# Interface edits in a minibinder against uroporphyrin-III C-methyltransferase

The target was a uroporphyrin-III C-methyltransferase from Actinomycetes, or possibly one domain of it. Its site combined loop residues (Arg37, Leu38, Trp39, Arg41 and Trp53) with helical ones (Lys45, Lys55, Pro61, Arg64, Val65, Arg66, His68 and His69).

Target sequence: MVSLRTPADKNAQVTFSTKRIYETPDPSDGYRVLVDRLWPRGVSKAAAQVDLWFKDIAPSPDLRVRWHHAPAEEWSTYADEYRAELATNPAVETAHELEREHGTVTLLYAAKDPEHNHAIVLRDFLST

Starting 86-residue minibinder: QNNEQNEAIIDILIDELNDAIEGADDDVMLESIIEVLEDLGEAVSKGATRKQRRKVRRVIRKILRKPMSRKKRRKLRRIIRKRLGQ

This is the structural model for those sequences.
């Protein structure tokens, strides 16, 4: 009798996920990485259950300040600036090391818009 | 990079520093304050108005009045002196 073994499941095209830091932590989050440069208001360190506060991969201070105050229609312009920063940022290799070590890495962010924030840009960058 | 862009950045960083002072835990508050102070020091070194320098001194006094351990206070004073000359 031959037992069929399923291959390692899954659509492995994306091993990075995003999640707002104010959402309840879940074991399926895997390794939880905060990718904001400043700590989010209103959440304690204990409640956040952040495994790594990875400030070095966040947008630079200058970009963060400009992007935060930019009109919504300019979002893609600042997203392009962030991609340009990531292209030369050594922290990107560290992020891939975390993925290799932990499998699932969840990128945590504080911004209210789940579709237009820097963590989405970072996830897409890391998944190429 | 013109002076007006840098002056706007300084004002924004001062506002973020005020916001960080109202942050969550002492430890994460300190780390956020340090991040903003490093950025502020760089921006001020490129040129700050006299009015902005007064605002910087005022926010630094506010930070140093916050309750904190002697170790954390020494760390903050060292960073402030190194980055802002104060």
């Amino acid at each position: 009798m031959v037992s069929l073994r399923t291959p390692a499941d899954k659509n492995a095209q994306v091993t990075f996920s995003t999640k707002r830091i104010y959402e309840t932590p879940d074991p399926s989050d895997g390794y939880r990485v905060l990718v904001d440069r400043l700590w989010p208001r209103g959440v304690s360190k204990a409640a956040a259950q952040v495994d790594l506060w990875f400030k070095d991969i966040a947008p630079s201070p200058d970009l963060r300040v400009r992007w935060h105050h930019a009109p919504a229609e300019e979002w893609s312009t600042y997203a392009d600036e962030y991609r340009a920063e990531l292209a030369t940022n050594p922290a990107v290799e560290t992020a891939h090391e975390l993925e290799r070590e932990h499998g699932t890495v969840t990128l945590l962010y504080a911004a209210k818009d789940p579709e237009h924030n820097h963590a989405i840009v970072l996830r897409d960058f890391l998944s190429t | 990079q013109n002076n007006e862009q840098n002056e706007a950045i300084i004002d924004i960083l001062i506002d973020e520093l005020n916001d960080a002072i109202e942050g969550a835990d002492d430890d994460v508050m300190l780390e956020s304050i340090i991040e903003v102070l490093e950025d502020l020091g760089e921006a001020v070194s490129k040129g700050a108005t006299r009015k902005q320098r007064r605002k910087v001194r005022r926010v630094i006094r506010k930070i140093l009045r916050k309750p904190m351990s002697r170790k954390k206070r020494r760390k903050l004073r060292r960073i402030i002196r190194k980055r802002l000359g104060q």

All structures and outcomes were computed, so each verdict reflected a modelled interface and not a laboratory measurement. A script made every edit in the binder, and each design was compared with the baseline, the best design up to that point.

## Helix 2 and the target loops

The first design, carrying E16R in helix 1 and E35D and D39E in helix 2, was predicted to bind worse. In the starting binder, Glu16 and Asp39 formed salt bridges with target Arg64, and Glu35 with target Arg37 and Lys55. The edited binder could not be placed with confidence. Repulsion between its new arginine and target Arg64 was a plausible cause, though not an isolated one.

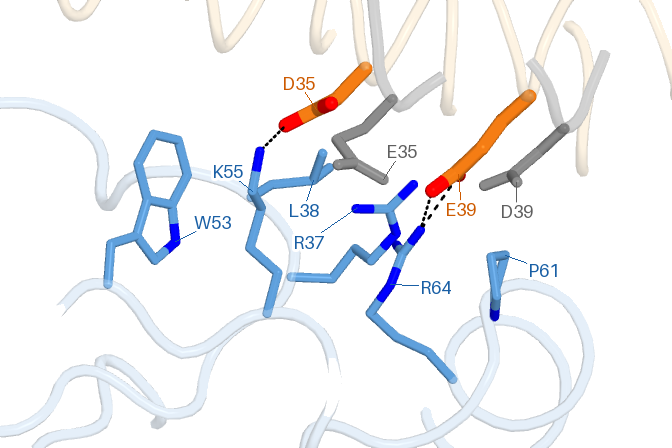
E35D and D39E near target Arg37, Lys55 and Arg64, with old side chains in gray, new ones in orange and target residues in blue. In every panel, a dashed line is a polar contact in that particular model; only those that persist from model to model count as bonds in the text.

G41A in helix 2 and K75L in helix 4 left predicted binding about the same. Neither position had a lasting contact with the target before or after, and the baseline was kept.

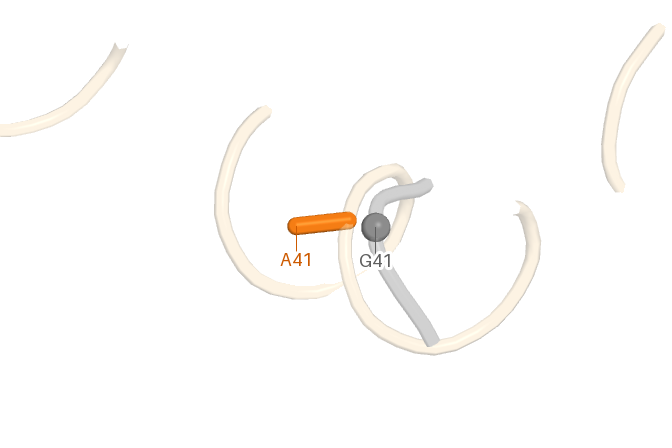
G41A, with no target residue near enough to draw.

S32A and K46Q, both in helix 2, brought a predicted loss. Binder Ser32 had hydrogen-bonded to the backbone of target Trp39, whereas binder Lys46 had no steady partner. No reliable pose emerged, possibly because alanine lacks the hydroxyl for that bond.

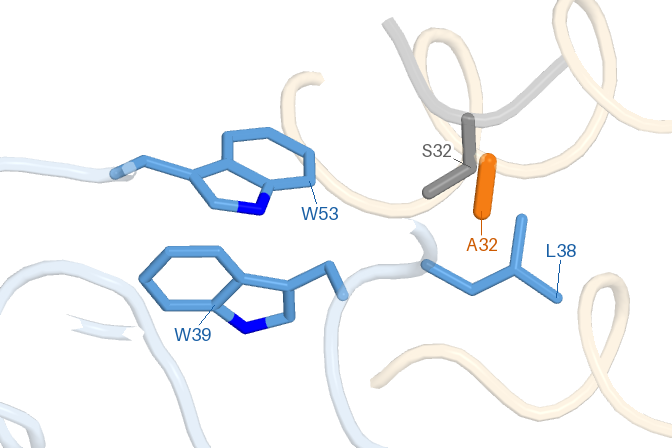
S32A beside target Leu38, Trp39 and Trp53.

With A24V in the loop before helix 2 and V28W in that helix, predicted binding was essentially unchanged. The tryptophan kept the valine's packing against target Trp39 and Lys45 and also reached Trp53, while binder Ile9 met target Val65. Position 24 remained off the interface. The added contacts did not translate into a gain, and neither edit was retained.

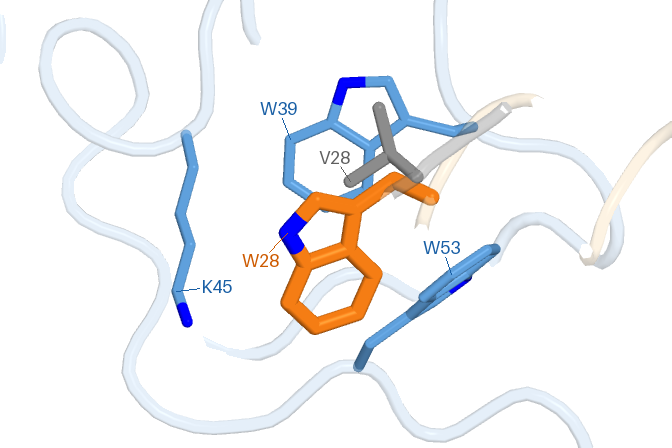
V28W among target Trp39, Lys45 and Trp53.

V28L with D39T, both in helix 2, produced a large predicted gain and became the baseline. Binder Leu28 lay against target Trp39, Lys45 and now Trp53. Binder Thr39 still touched target Pro61 but gave up the salt bridge to Arg64. Elsewhere, binder Ile9 and Ser32 gained packing against target Val65 and Leu38, respectively. Leucine may have fitted the aromatic patch well, but tryptophan had reached the same residues without benefit, so the gain could equally have come from D39T.

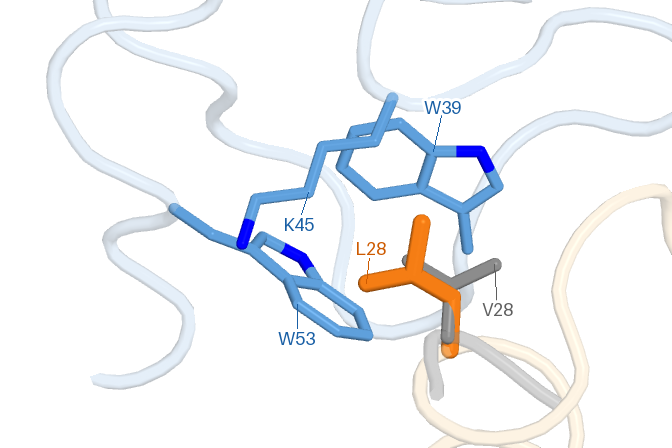
V28L among target Trp39, Lys45 and Trp53.

A design with L13F in helix 1 and S32F was predicted to bind far more weakly. Binder Leu13 had only grazed target Arg64 and Val65, while binder Ser32 had rested on target Leu38 and bonded to the Trp39 backbone. The new complex was too uncertain to interpret, but a phenyl ring probably did not fit so close to the target's main chain.

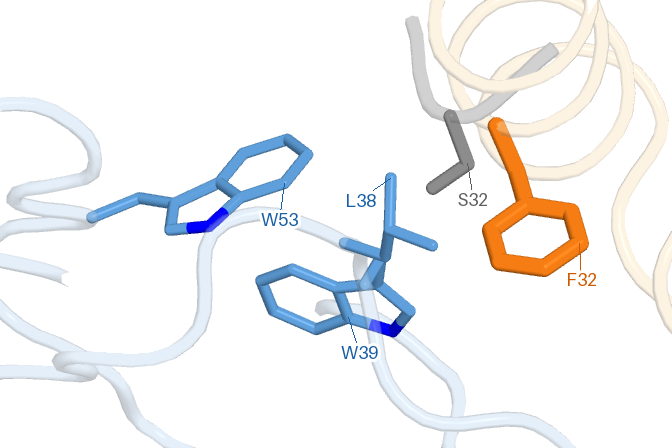
S32F beside target Leu38, Trp39 and Trp53.

Pairing S32R with E35W gave a large predicted loss. The edits replaced both the serine bonded to target Trp39 and the glutamate paired with target Arg37, and no dependable pose resulted. Extra bulk and a more positive charge beside a basic surface could each have contributed.

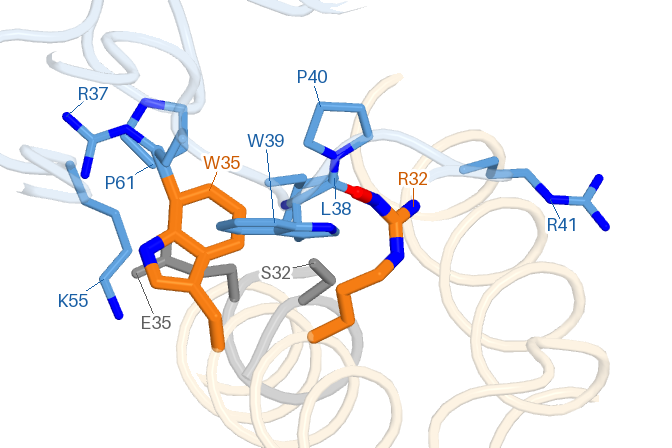
E35W and S32R near target Arg37, Leu38, Trp39 and Lys55.

## Around target Arg37 and Arg41

D19Q in helix 1 with E35D made little difference to predicted binding. Binder Gln19 packed against and hydrogen-bonded to target Arg41, which the aspartate had only brushed. Binder Asp35 lost the packing against target Leu38 but preserved the Arg37 salt bridge, suggesting that a shorter acid could serve. The baseline stood.

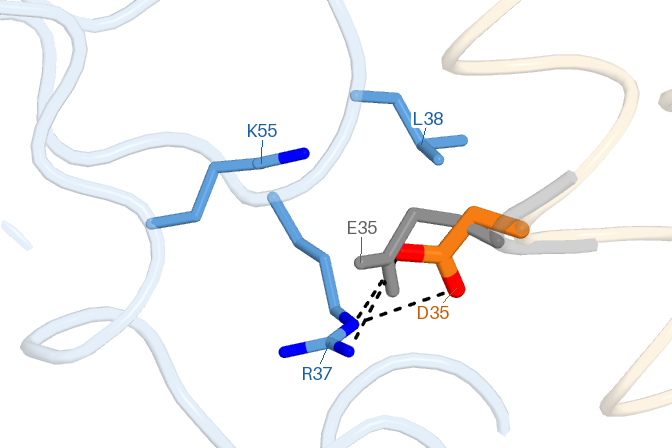
E35D beside target Arg37, Leu38 and Lys55.

The combination of A24Y and E35M was predicted to bind worse. Binder Tyr24 found no stable partner. Binder Met35 lay against target Arg37, Leu38 and Pro61 but could not form a salt bridge, and binder Thr39 lost its own contact with target Pro61. Nonpolar packing apparently did not replace the charge pair.

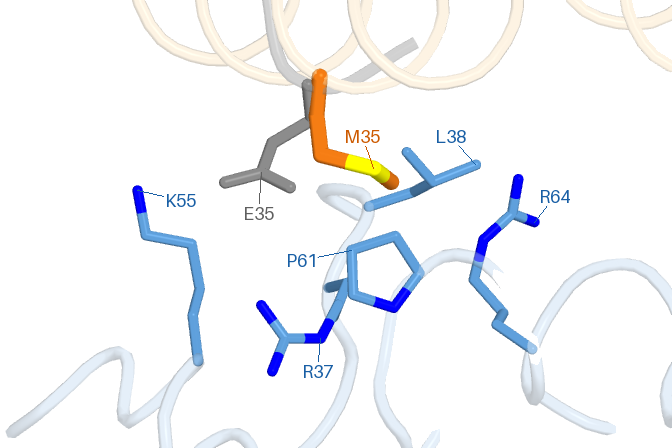
E35M near target Arg37, Leu38 and Pro61.

E22L in helix 1 and E35Q led to a predicted loss. Position 22 gave up a marginal contact with target Arg41. Binder Gln35 kept the packing against target Arg37 and Leu38 without the salt bridge. Because glutamine is nearly the shape of glutamate but neutral, this pointed to charge as the useful property.

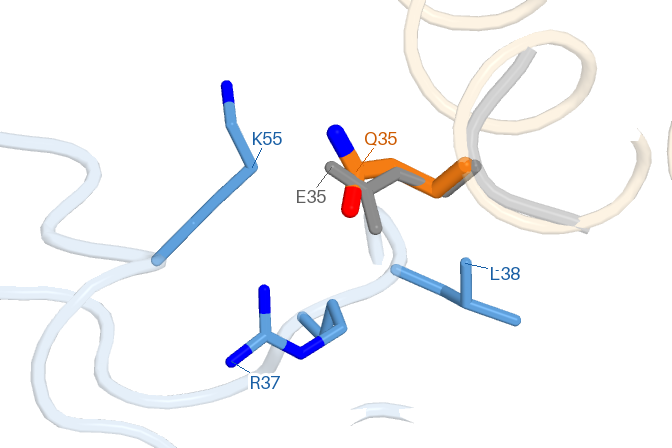
E35Q beside target Arg37, Leu38 and Lys55.

## Target Trp39 and its surroundings

The design carrying Q5E in helix 1, S32T in helix 2 and I63L in helix 3 was predicted to bind more tightly, and all three edits were carried forward. Binder Thr32 preserved the packing against target Leu38 and the bond to the Trp39 backbone, consistent with threonine keeping a hydroxyl while adding only a methyl group. Binder Glu5 settled against target Arg66, which the glutamine had scarcely reached, and binder Ala8 met target His69. Position 63 stayed off the interface. No single edit could be credited.

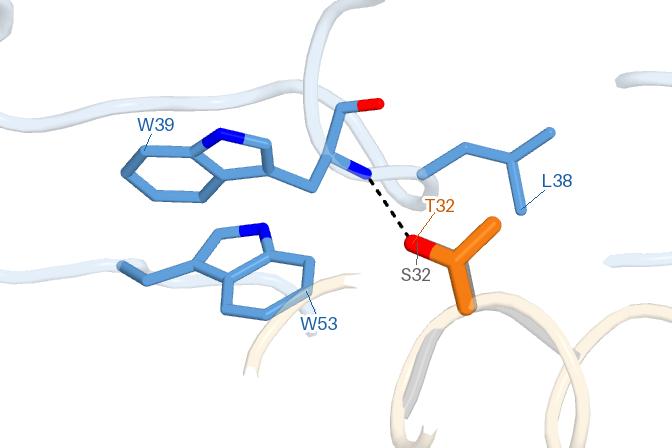
S32T beside target Leu38, Trp39 and Trp53.

G23I in the loop and I33S in helix 2 yielded a predicted gain and formed the next baseline. Binder Ile23 packed against target Trp39, where glycine had offered no side chain, while position 33 had no steady contact in either form. Binder Glu16 gained packing against target Leu38, and target Lys55 gained packing from binder Glu31 and a salt bridge from Glu35. Binder Glu5 and Met29 lost their respective contacts with target Arg66 and Trp39. Hydrophobic cover for the tryptophan may have helped, although an indirect effect of I33S remained possible.

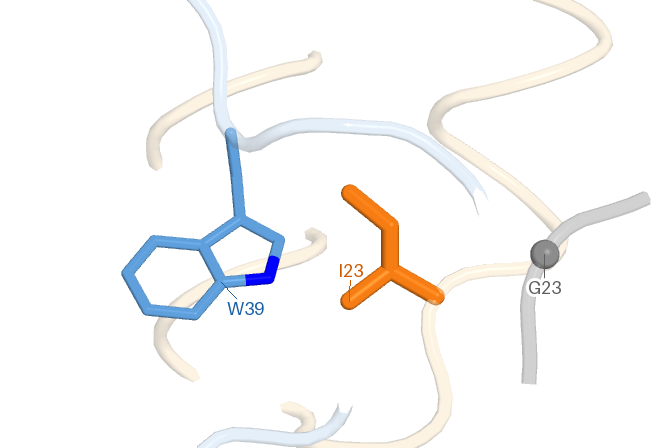
G23I beside target Trp39.

With I9L in helix 1 and E35A, the binder was predicted to bind far worse. Position 9 still contacted target Val65, although binder Leu13 no longer did. Binder Ala35 hardly reached target Arg37 and Leu38, and the salt bridges to target Arg37 and Lys55 were gone. Their removal seemed the likelier cause, in line with the other neutral replacements at position 35.

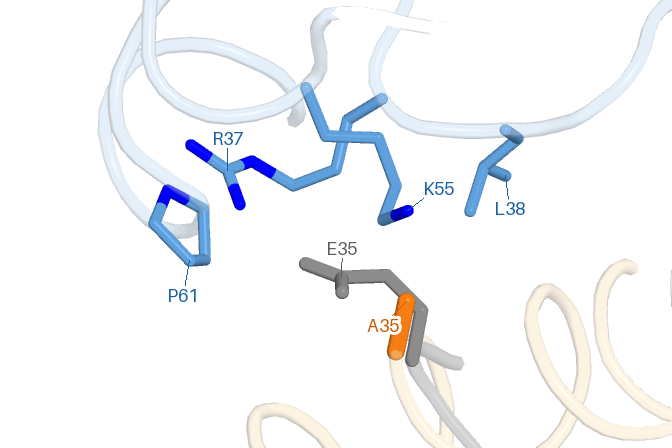
E35A near target Arg37, Leu38, Lys55 and Pro61.

D19Y together with L28D caused a large predicted loss. Binder Tyr19 exchanged a salt bridge with target Arg41 for a hydrogen bond to the target Pro40 backbone, packing against both residues. Binder Asp28 kept target Trp53, left Trp39 and Lys45, and paired with Lys55, while binder Glu31 lost its contacts with target Trp53 and Lys55. New salt bridges from binder Asp15 and Asp26 to target Arg41 and Lys45 did not compensate, nor did the return of binder Met29 to target Trp39. A carboxylate probably suited the aromatic patch poorly and may have displaced binder Glu31.

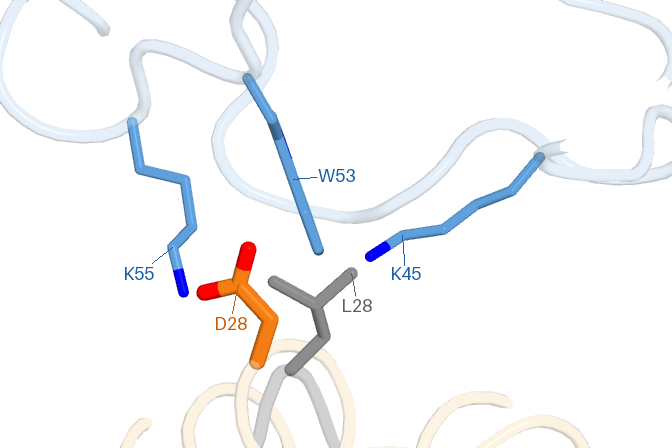
L28D near target Lys45, Trp53 and Lys55, with the old binder laid onto the new pose.

## Helix 1 and the outlying helices

The helix 1 edits I12Q and E16W were predicted to make binding much weaker. Binder Gln12 retained the isoleucine's contacts with target His68 and His69 and added a hydrogen bond to His68. Binder Trp16 spread across target Leu38, Arg64, Val65 and His68, but the Arg64 salt bridge disappeared. The lost charge pair, or the cost of burying a polar amide, may have outweighed the broader contact.

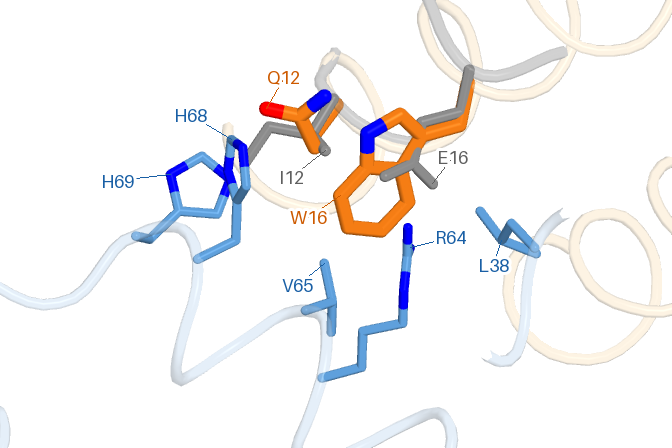
E16W and I12Q near target Leu38, Arg64, Val65, His68 and His69.

I60V in helix 3 and R83K in helix 4 had no appreciable effect on predicted binding. Both were conservative changes at positions without persistent target contacts, and neither was adopted.

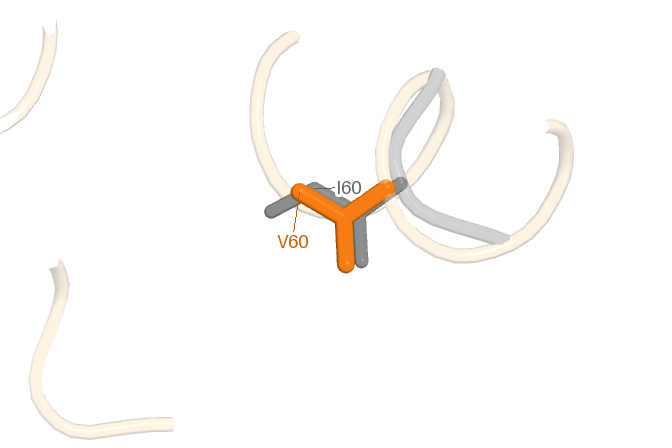
I60V, with no target residue near enough to draw.

## The patch between target Trp39 and Trp53

A design combining L28M and T32Y was predicted to bind far worse. Binder Leu28 had covered target Trp39, Lys45 and Trp53, and binder Thr32 had bonded to the target Trp39 backbone. The edited binder had no trustworthy placement. Tyrosine carries its hydroxyl at the far end of a large ring, so crowding was plausible, as with phenylalanine and arginine at position 32. The methionine's effect could not be separated.

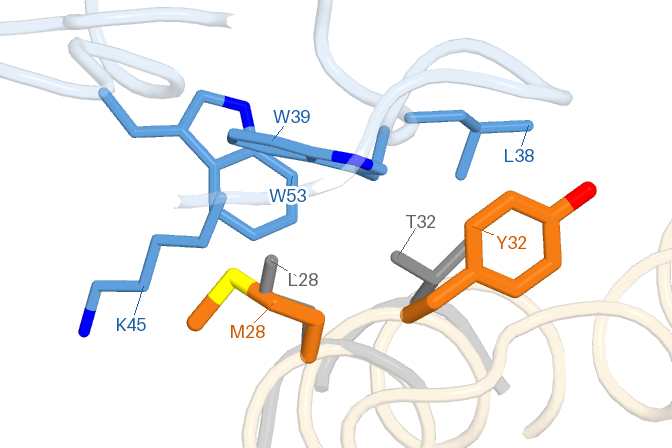
L28M and T32Y near target Leu38, Trp39, Lys45 and Trp53.

I12A, I23D and L28G together gave a large predicted loss. Binder Ala12 kept target His69 but lost His68, binder Asp23 left target Trp39 for a salt bridge with Arg41, and binder Gly28 only skimmed target Trp39 and Lys45. Binder Glu16 and Glu31 also lost packing against target Leu38 and Lys55, respectively. Stripping away these hydrophobic side chains probably cost more than the new charge pair returned.

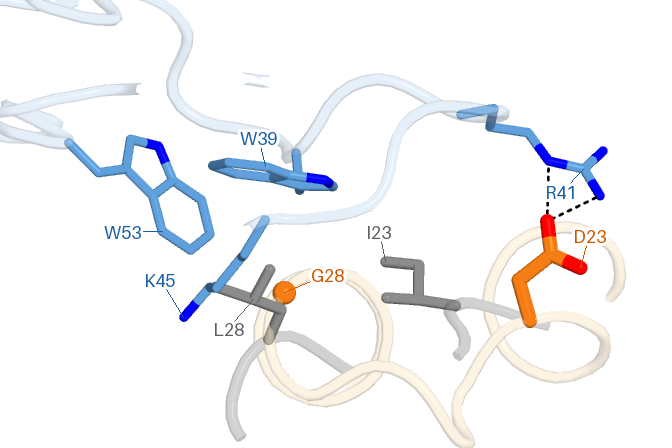
L28G and I23D near target Trp39, Arg41, Lys45 and Trp53.

## The whole interface

The best design carried Q5E, G23I, V28L, S32T, I33S, D39T and I63L. It was predicted to bind far better than the starting binder, and its interface was modelled with confidence.

Final sequence: QNNEENEAIIDILIDELNDAIEIADDDLMLETSIEVLETLGEAVSKGATRKQRRKVRRVIRKLLRKPMSRKKRRKLRRIIRKRLGQ

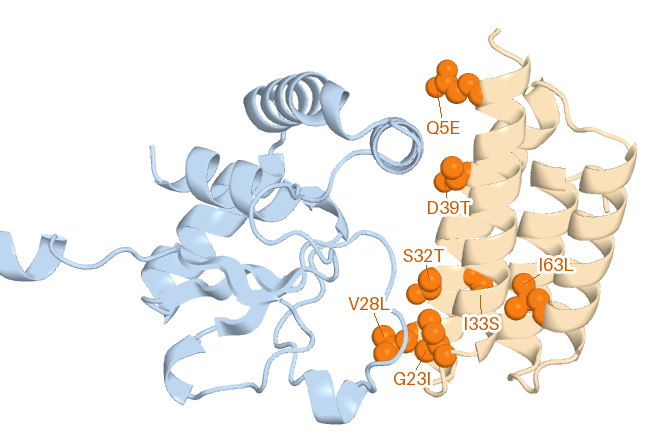
The final complex, with the target in pale blue, the binder in pale orange and side chains that differ from the start as orange spheres.

The predictions favored aliphatic side chains around target Trp39: isoleucine at binder position 23 and leucine at 28, the latter also reaching target Lys45 and Trp53. At binder position 32 they favored a small hydroxyl residue, serine or threonine, bonded to the target Trp39 backbone. Further packing came from binder Val36 on target Leu38, binder Ile9 and Leu13 on target Val65, and binder Ile12 on target His68 and His69.

Around these contacts, the favored binder met the target's basic residues with acids. The evidence was strongest at binder position 35, facing target Arg37 and Lys55. Binder Glu16, Asp19 and Glu31 paired with target Arg64, Arg41 and Lys55, respectively, whereas the acid at binder position 39 was dispensable.

Because edits always came in groups, these preferences remained inferences. The predictions argued against alanine or bulky residues at binder position 32, neutral residues at 35, aspartate or glycine at 28 and, less clearly, replacing Ile12 or Glu16. Additional contacts alone were no assurance of tighter predicted binding.